Nanobody variants against small nuclear ribonucleoprotein E

Target, small nuclear ribonucleoprotein E: MAYKGPAKVQKVMVQPINLIFRYLQNRSRVQVWIYENITTRIEGHIVGFDEYMNLVLDDAEEFNIKTKNRKELGRIMMKGDNITLIQSLDSTNSSG

Starting nanobody, numbered sequentially along the chain: QVKLQESGGGLVQPGGSLRLSCASSVPISSFNFLGWYRQAPGKQRELVAGILRGGTAGYADSVKGRFTISRDDAKNTVFLQMNSLTTEDTAVYYCNANRFAGSRFYEYWGQGTQVTVSS

Co-folded model of the target and the binder:
Amino acid sequence: MAYKGPAKVQKVMVQPINLIFRYLQNRSRVQVWIYENITTRIEGHIVGFDEYMNLVLDDAEEFNIKTKNRKELGRIMMKGDNITLIQSLDSTNSSG
Amino acid sequence: QVKLQESGGGLVQPGGSLRLSCASSVPISSFNFLGWYRQAPGKQRELVAGILRGGTAGYADSVKGRFTISRDDAKNTVFLQMNSLTTEDTAVYYCNANRFAGSRFYEYWGQGTQVTVSS
């Protein structure tokens, strides 16, 4: 049986679509985790998305968390089926 | 060529209502996202409301409960119903649409319609 997760009570839960909408509104830079890839992340600004969680990222970079290497990718599209997790990198930027 | 044309802007008193329309020259079912942005003088353009092809809508916190985005695919039109308007809602309102085609991303903008909330 494919993983489905428990149907627990979720009193304060942001639906994935609403979270992406907020990232678009806030012009957030995000880190995207790739299905079955524990070492490579994609970072970029969300500029578009659809109902299937396909994303368009601008100023995107590939980041290897083990080697710390970065590769500039420009504007890319990521298929929603390949996305495990999306996190904001800009939730509070006090160092700038 | 894709064209988006806004209408329904104007002058309204605080507490009043307006309904904005955005007519598309192509079927709106071809877009993955339809949205309304606004820009007040001296401010950045901000996303006010958006609606996906499947009908899921999202709103900026400043307009939740007052504004409603909707779509009518048969009329190739997206709407923004704006209720309980305040002077803070004064801005040019822009219709926005985008579409994925493979790895390509297409984005379209209307020319804007002015909304002025003033006594």

All structures and binding outcomes here are a model's predictions, and none is measured.

1. Editing the binder's leucine 52 to phenylalanine, glycine 58 to asparagine and tyrosine 59 to histidine, all in CDR2, is predicted to diminish binding. Phe52 keeps target Ile17 and Phe49 but loses Asp50 and Glu51. Asn58 gains packing on target Phe21, as does binder Arg53 on Glu51, while His59 stays marginal. No single edit can be blamed. The starting design remains the template, the best design so far.

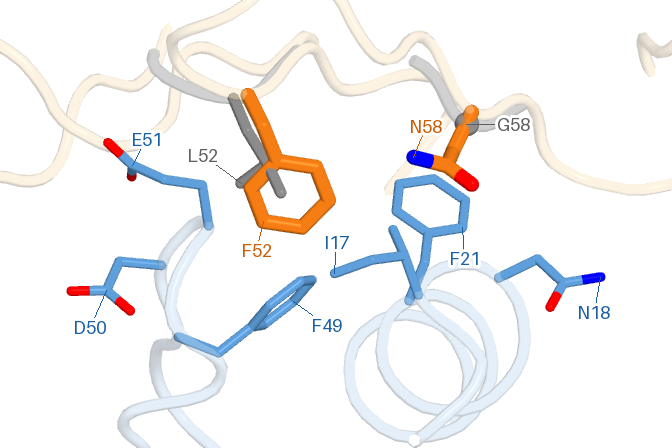
Leucine 52 to phenylalanine and glycine 58 to asparagine, old side chains gray and new orange, with target residues including Phe21, Phe49 and Glu51 in blue. Each close-up shows one of several predicted models, with close polar atoms joined by dashes; some don't hold up in repeat predictions, and the text doesn't count them.

2. Phenylalanine 105 to aspartate, in CDR3, is expected to hurt. The ring covers target Val47, Gly48 and Val56, whereas Asp105 keeps only Val56 and forms a salt bridge with Arg75. Binder Asn32 also gains a hydrogen bond to target Asp50, but these polar gains apparently cannot replace the hydrophobic cover.

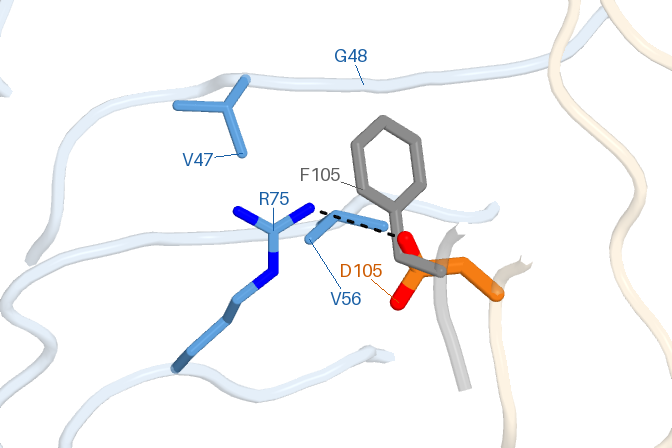
Phenylalanine 105 to aspartate, with target Val47, Gly48, Val56 and Arg75.

3. With glycine 102 to phenylalanine, in CDR3, the variant is less likely to bind, by the model. Gly102 only grazes target Met77, and the variant cannot be placed reliably. Contacts do not explain this, though the loop may need glycine's flexibility.

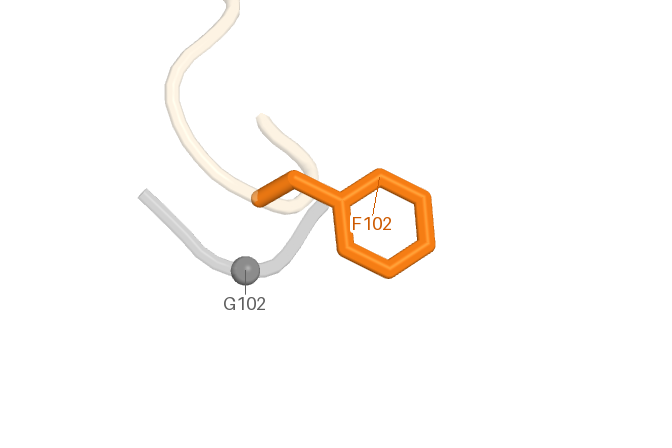
Glycine 102 to phenylalanine, with no target residue near enough to draw.

4. Glutamate 107 to leucine, in CDR3, is predicted to be damaging. Neither side chain holds a consistent contact with the target here, so the contacts leave the result unexplained.

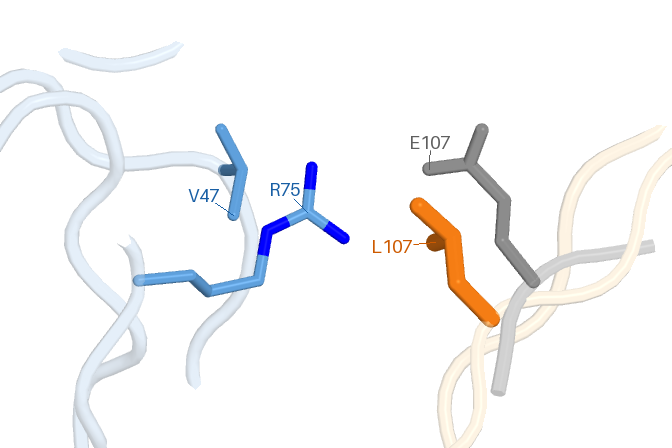
Glutamate 107 to leucine, with target Val47 and Arg75.

5. Phenylalanine 100 to tryptophan, in CDR3, is predicted to be tolerated, without gain. Trp100 retains target Phe49, Asp50 and Val56, gives up Asn54, Leu55 and Met77, and takes over Gly48 from binder Phe105. Another large aromatic seems to suit these strands about equally. The template keeps Phe100.

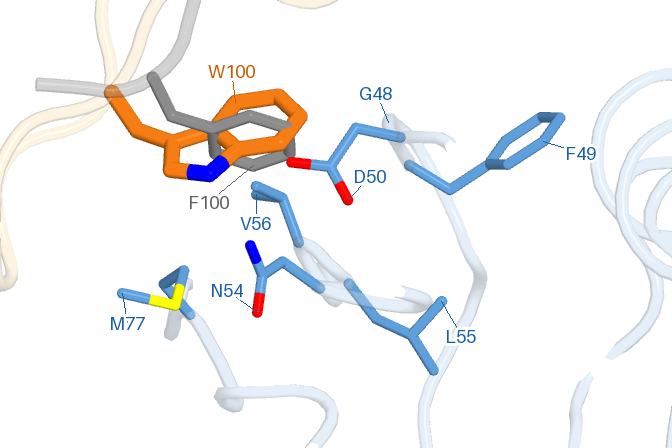
Phenylalanine 100 to tryptophan, with target Gly48, Phe49, Asp50 and Val56.

6. Glycine 50 to tyrosine, in CDR2, is expected to neither help nor hurt. Gly50 scarcely reaches target Phe21, while Tyr50 lies against Ile17, Phe21 and Phe49. There appears to be room for a ring, but the added packing brings no net benefit, and Gly50 stays.

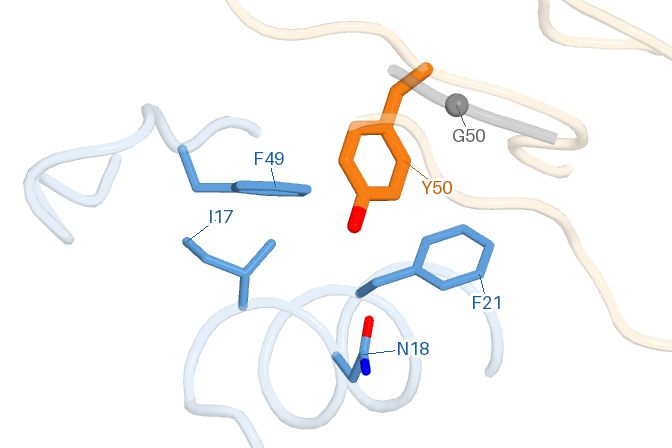
Glycine 50 to tyrosine, with target Ile17, Asn18, Phe21 and Phe49.

7. Glycine 54 to leucine in CDR2, with phenylalanine 100 to aspartate, is predicted to diminish binding sharply. The model finds no dependable binding arrangement. Gly54 only brushes target Glu51, whereas Phe100 covers a largely hydrophobic patch. A carboxylate there, beside target Asp50, is a plausible cause, though the edits are not separated.

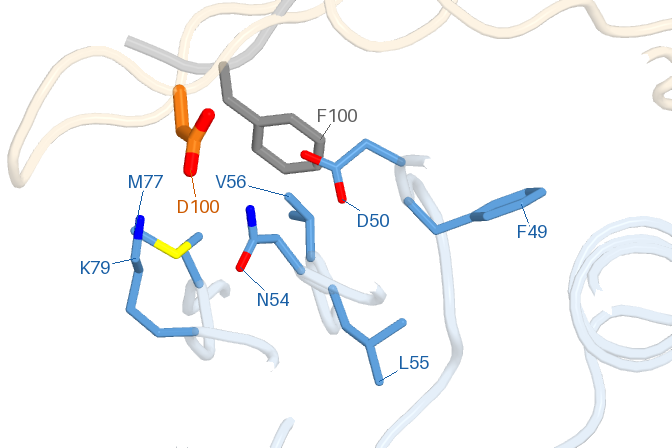
Phenylalanine 100 to aspartate, with target Phe49, Asp50, Val56 and Met77.

8. Asparagine 32 to tyrosine and phenylalanine 33 to methionine in CDR1, with leucine 52 to tryptophan, are predicted to be very damaging. In the template, Asn32 meets target Asp50, Phe33 sits against Phe21, Leu24 and Phe49, and Leu52 also touches Phe49. The variant has no reliable placement, perhaps because two bulkier residues crowd a site that also loses a ring.

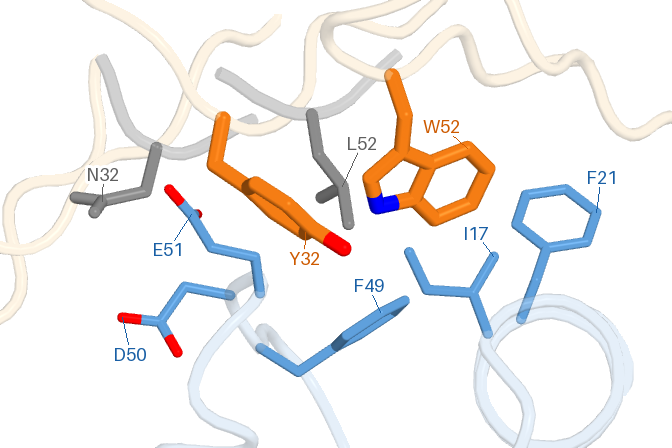
Leucine 52 to tryptophan and asparagine 32 to tyrosine, with target Phe49, Asp50 and Glu51.

9. Asparagine 32 to serine, with serine 103 to aspartate in CDR3, is predicted to be advantageous. Ser32 rests against target Asp50 as asparagine does, and position 103 still only skims Met77. The contacts show neither why the pair helps nor which edit matters. Both enter the template.

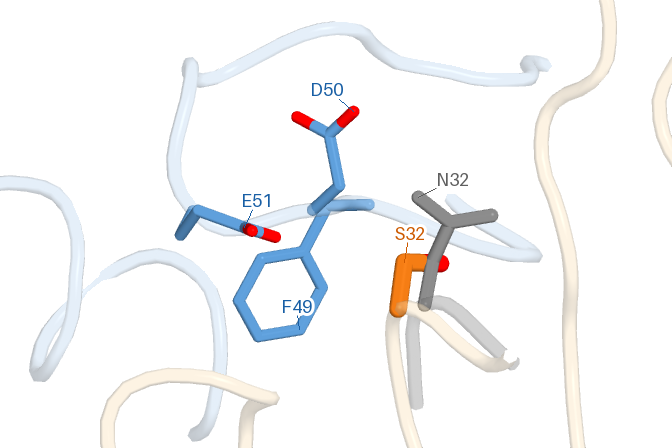
Asparagine 32 to serine, with target Phe49, Asp50 and Glu51.

10. Leucine 52 to lysine makes the variant far less likely to bind, by the model. Target Asp50 and Glu51 might seem to invite a positive charge, yet no trustworthy complex emerges. Leucine also packs against target Phe49, and its compact, nonpolar shape probably matters more than charge pairing.

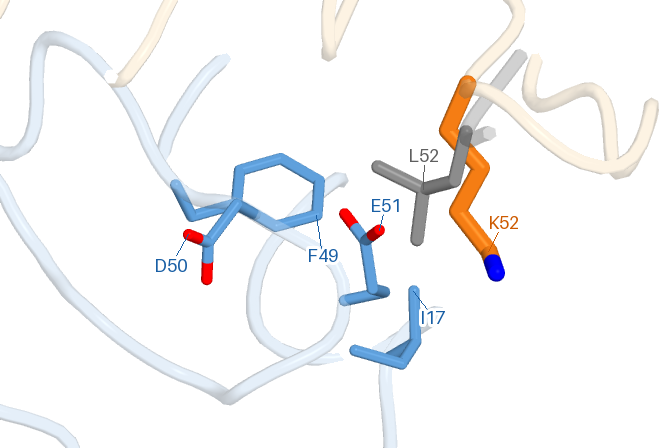
Leucine 52 to lysine, with target Ile17, Phe49, Asp50 and Glu51.

11. Glycine 50 to isoleucine with leucine 52 to tyrosine is expected to hurt badly. The model cannot settle on a position for the binder. Since position 50 accepts tyrosine in variant 6, suspicion falls on losing leucine's fit against target Phe49, although branched isoleucine could cause its own trouble near Phe21.

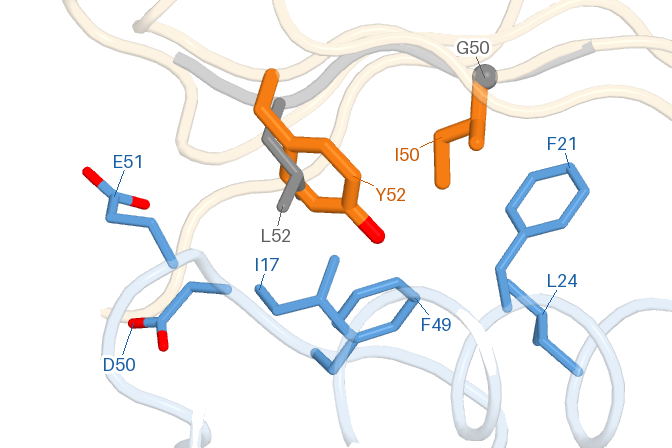
Leucine 52 to tyrosine and glycine 50 to isoleucine, overlaid on the template's pose, with target Phe21, Phe49 and Glu51.

12. Glycine 58 to phenylalanine is predicted to boost binding. Glycine hardly meets target Phe21, whereas Phe58 reaches Ile17, Asn18 and Phe21 on the helix and Phe49 on the strand. The ring likely buries hydrophobic surface that glycine leaves open, with two aromatic neighbours to pack against. Phe58 joins the template.

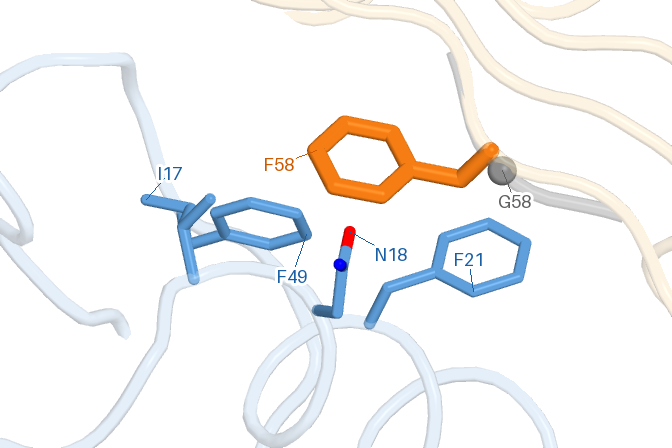
Glycine 58 to phenylalanine, with target Ile17, Asn18, Phe21 and Phe49.

13. Phenylalanine 31 to isoleucine in CDR1, with asparagine 98 to lysine and arginine 104 to asparagine in CDR3, is expected to help. Asn98 only brushes target Val47 and Gly48; Lys98 packs against both and Leu24, and hydrogen bonds to the Val47 backbone. Binder Phe100 gains target Gly48, while binder Glu107 loses a salt bridge to Arg75 present in the current template. Positions 31 and 104 remain peripheral, so lysine's reach is a possible explanation, though it is not tested alone. All three edits carry forward.

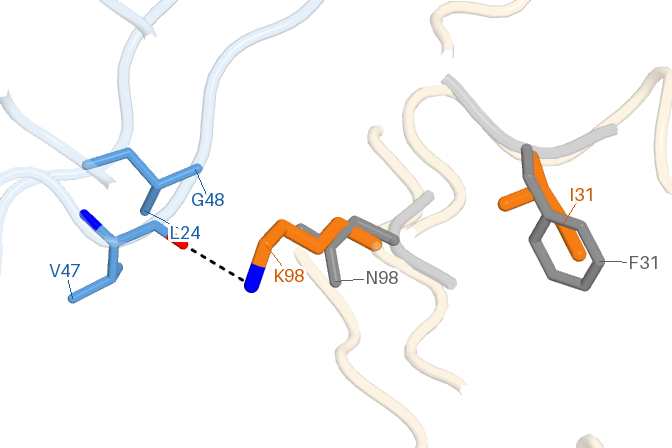
Asparagine 98 to lysine and phenylalanine 31 to isoleucine, with target Leu24, Val47 and Gly48.

14. Phenylalanine 100 to methionine leaves predicted binding about unchanged. Met100 keeps all the ring's target partners except Gly48, which binder Lys98 also loses. Hydrophobic bulk therefore seems more important here than aromaticity. The template retains Phe100.

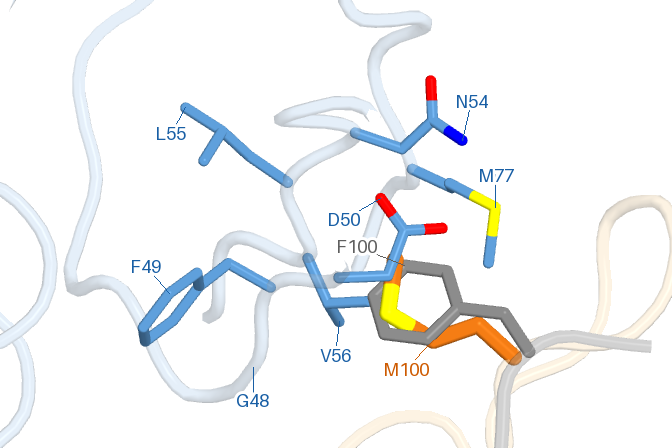
Phenylalanine 100 to methionine, with target Phe49, Leu55, Val56 and Met77.

15. Serine 32 to tyrosine with phenylalanine 100 to alanine is predicted to be severely damaging. Tyr32 adds target Gly48 and Phe49 to its Asp50 contact, but Ala100 holds nothing consistently. Binder Lys98 and Phe105 lose target Gly48, and Arg53 loses its packing on Glu51. The uncovered strand patch probably outweighs anything tyrosine adds.

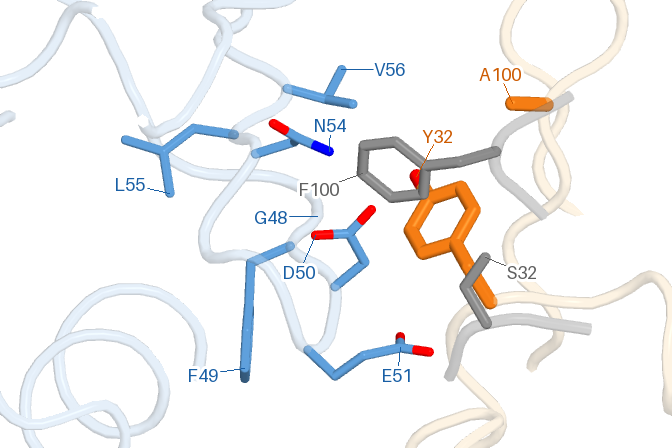
Phenylalanine 100 to alanine and serine 32 to tyrosine, with target Gly48, Phe49, Asp50 and Val56.

16. Phenylalanine 33 to isoleucine, phenylalanine 100 to proline and phenylalanine 105 to proline are predicted to diminish binding greatly. Ile33 keeps only target Phe49, Pro100 just grazes Asp50, and Pro105 disengages. Binder Leu47, Leu52 and Phe58 also lose contacts, while Ala101 and Tyr106 gain some. Removing three rings likely strips hydrophobic packing, and the prolines may reshape CDR3.

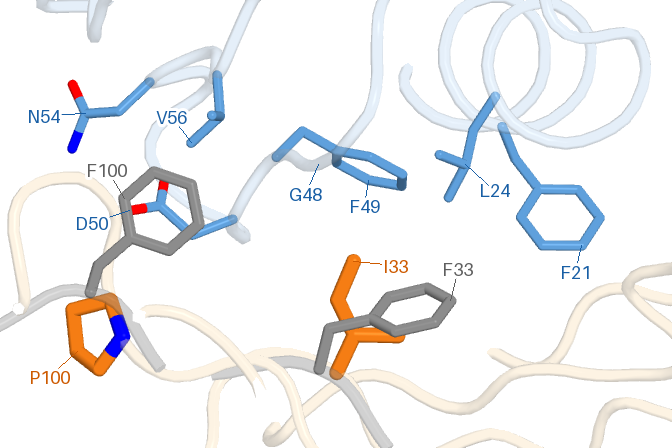
Phenylalanine 100 to proline and phenylalanine 33 to isoleucine, with target Phe21, Leu24, Phe49 and Asp50.

17. Asparagine 104 to glutamate is predicted to be neutral. Either residue only skims target Met77, consistent with an edge position where the added charge matters little. Asn104 stays in the template.

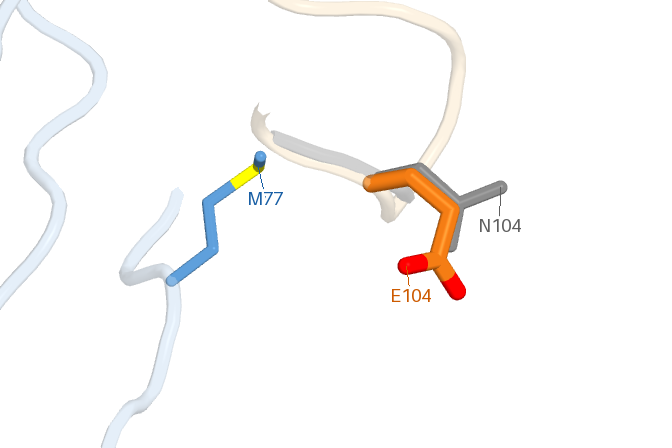
Asparagine 104 to glutamate, with target Met77.

18. Leucine 52 to phenylalanine, now alone, is expected to hurt considerably. Phe52 holds target Phe49 and Asp50 but drops Glu51. Binder Phe33 and Phe58 both lose target Phe49, and Arg53 loses its packing on Glu51. The larger ring appears to disturb its neighbours' fit.

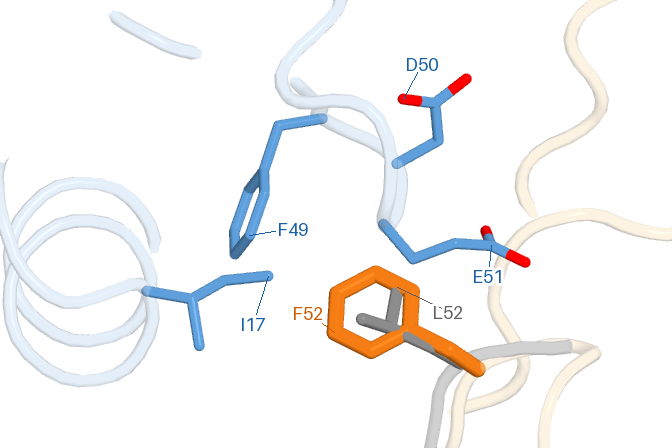
Leucine 52 to phenylalanine, with target Ile17, Phe49, Asp50 and Glu51.

19. With glycine 50 to glutamine and arginine 53 to lysine, both in CDR2, the variant is much less likely to bind, by the model. Its placement is too uncertain to assign contacts. Glutamine may bring a polar amide against target Phe21, or lysine may fail to reproduce arginine's packing and salt bridge with Glu51. Neither edit is kept.

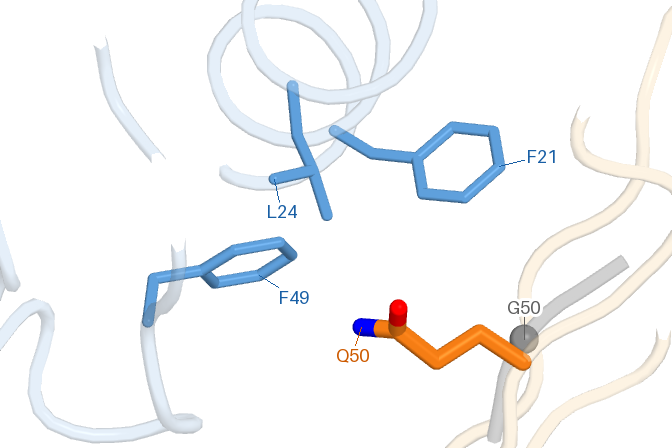
Glycine 50 to glutamine, with target Phe21, Leu24 and Phe49.

The best design is variant 13, which carries Ile31, Ser32, Phe58, Lys98, Asp103 and Asn104. By the model, it is far more likely to bind than the start, and its interface is confidently predicted.

Final sequence: QVKLQESGGGLVQPGGSLRLSCASSVPISSISFLGWYRQAPGKQRELVAGILRGGTAFYADSVKGRFTISRDDAKNTVFLQMNSLTTEDTAVYYCNAKRFAGDNFYEYWGQGTQVTVSS

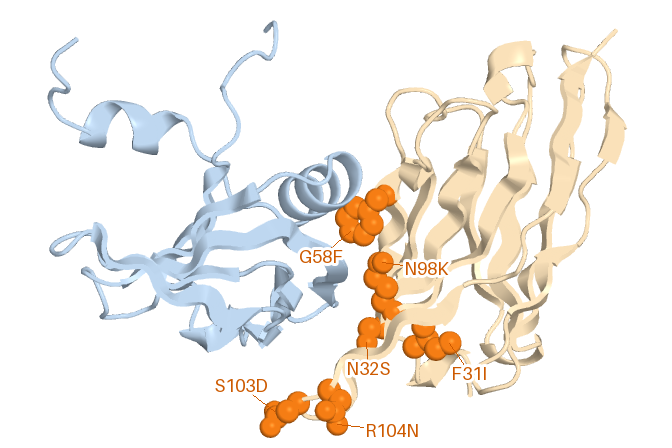
The final complex, target pale blue and binder pale orange, with side chains that differ from the start as orange spheres.

The predictions favor hydrophobic cover across the target's helix and neighbouring strands. Binder Phe33 and Phe58 supply rings around target Phe21 and Phe49, and Phe105 covers Val47, Gly48 and Val56. Position 100 calls for a large hydrophobic side chain, with phenylalanine, tryptophan and methionine about equivalent. Position 52 favors leucine over every replacement tried.

Around this core, the favored design pairs binder Arg53 with target Glu51 and binder Asp61 with target Arg22, and framework Leu47 lies against the helix. It also has a long Lys98 reaching the target's Val47 backbone and a small Ser32 beside Asp50, though each arrives with other edits.

The predictions argue against aromatics or lysine at binder position 52, aspartate at 105, phenylalanine at 102 and leucine at 107. Combined edits also suggest avoiding alanine, aspartate or proline at 100. A new salt bridge or extra packing does not by itself improve predicted binding, so additions are most promising when they preserve the existing hydrophobic fit.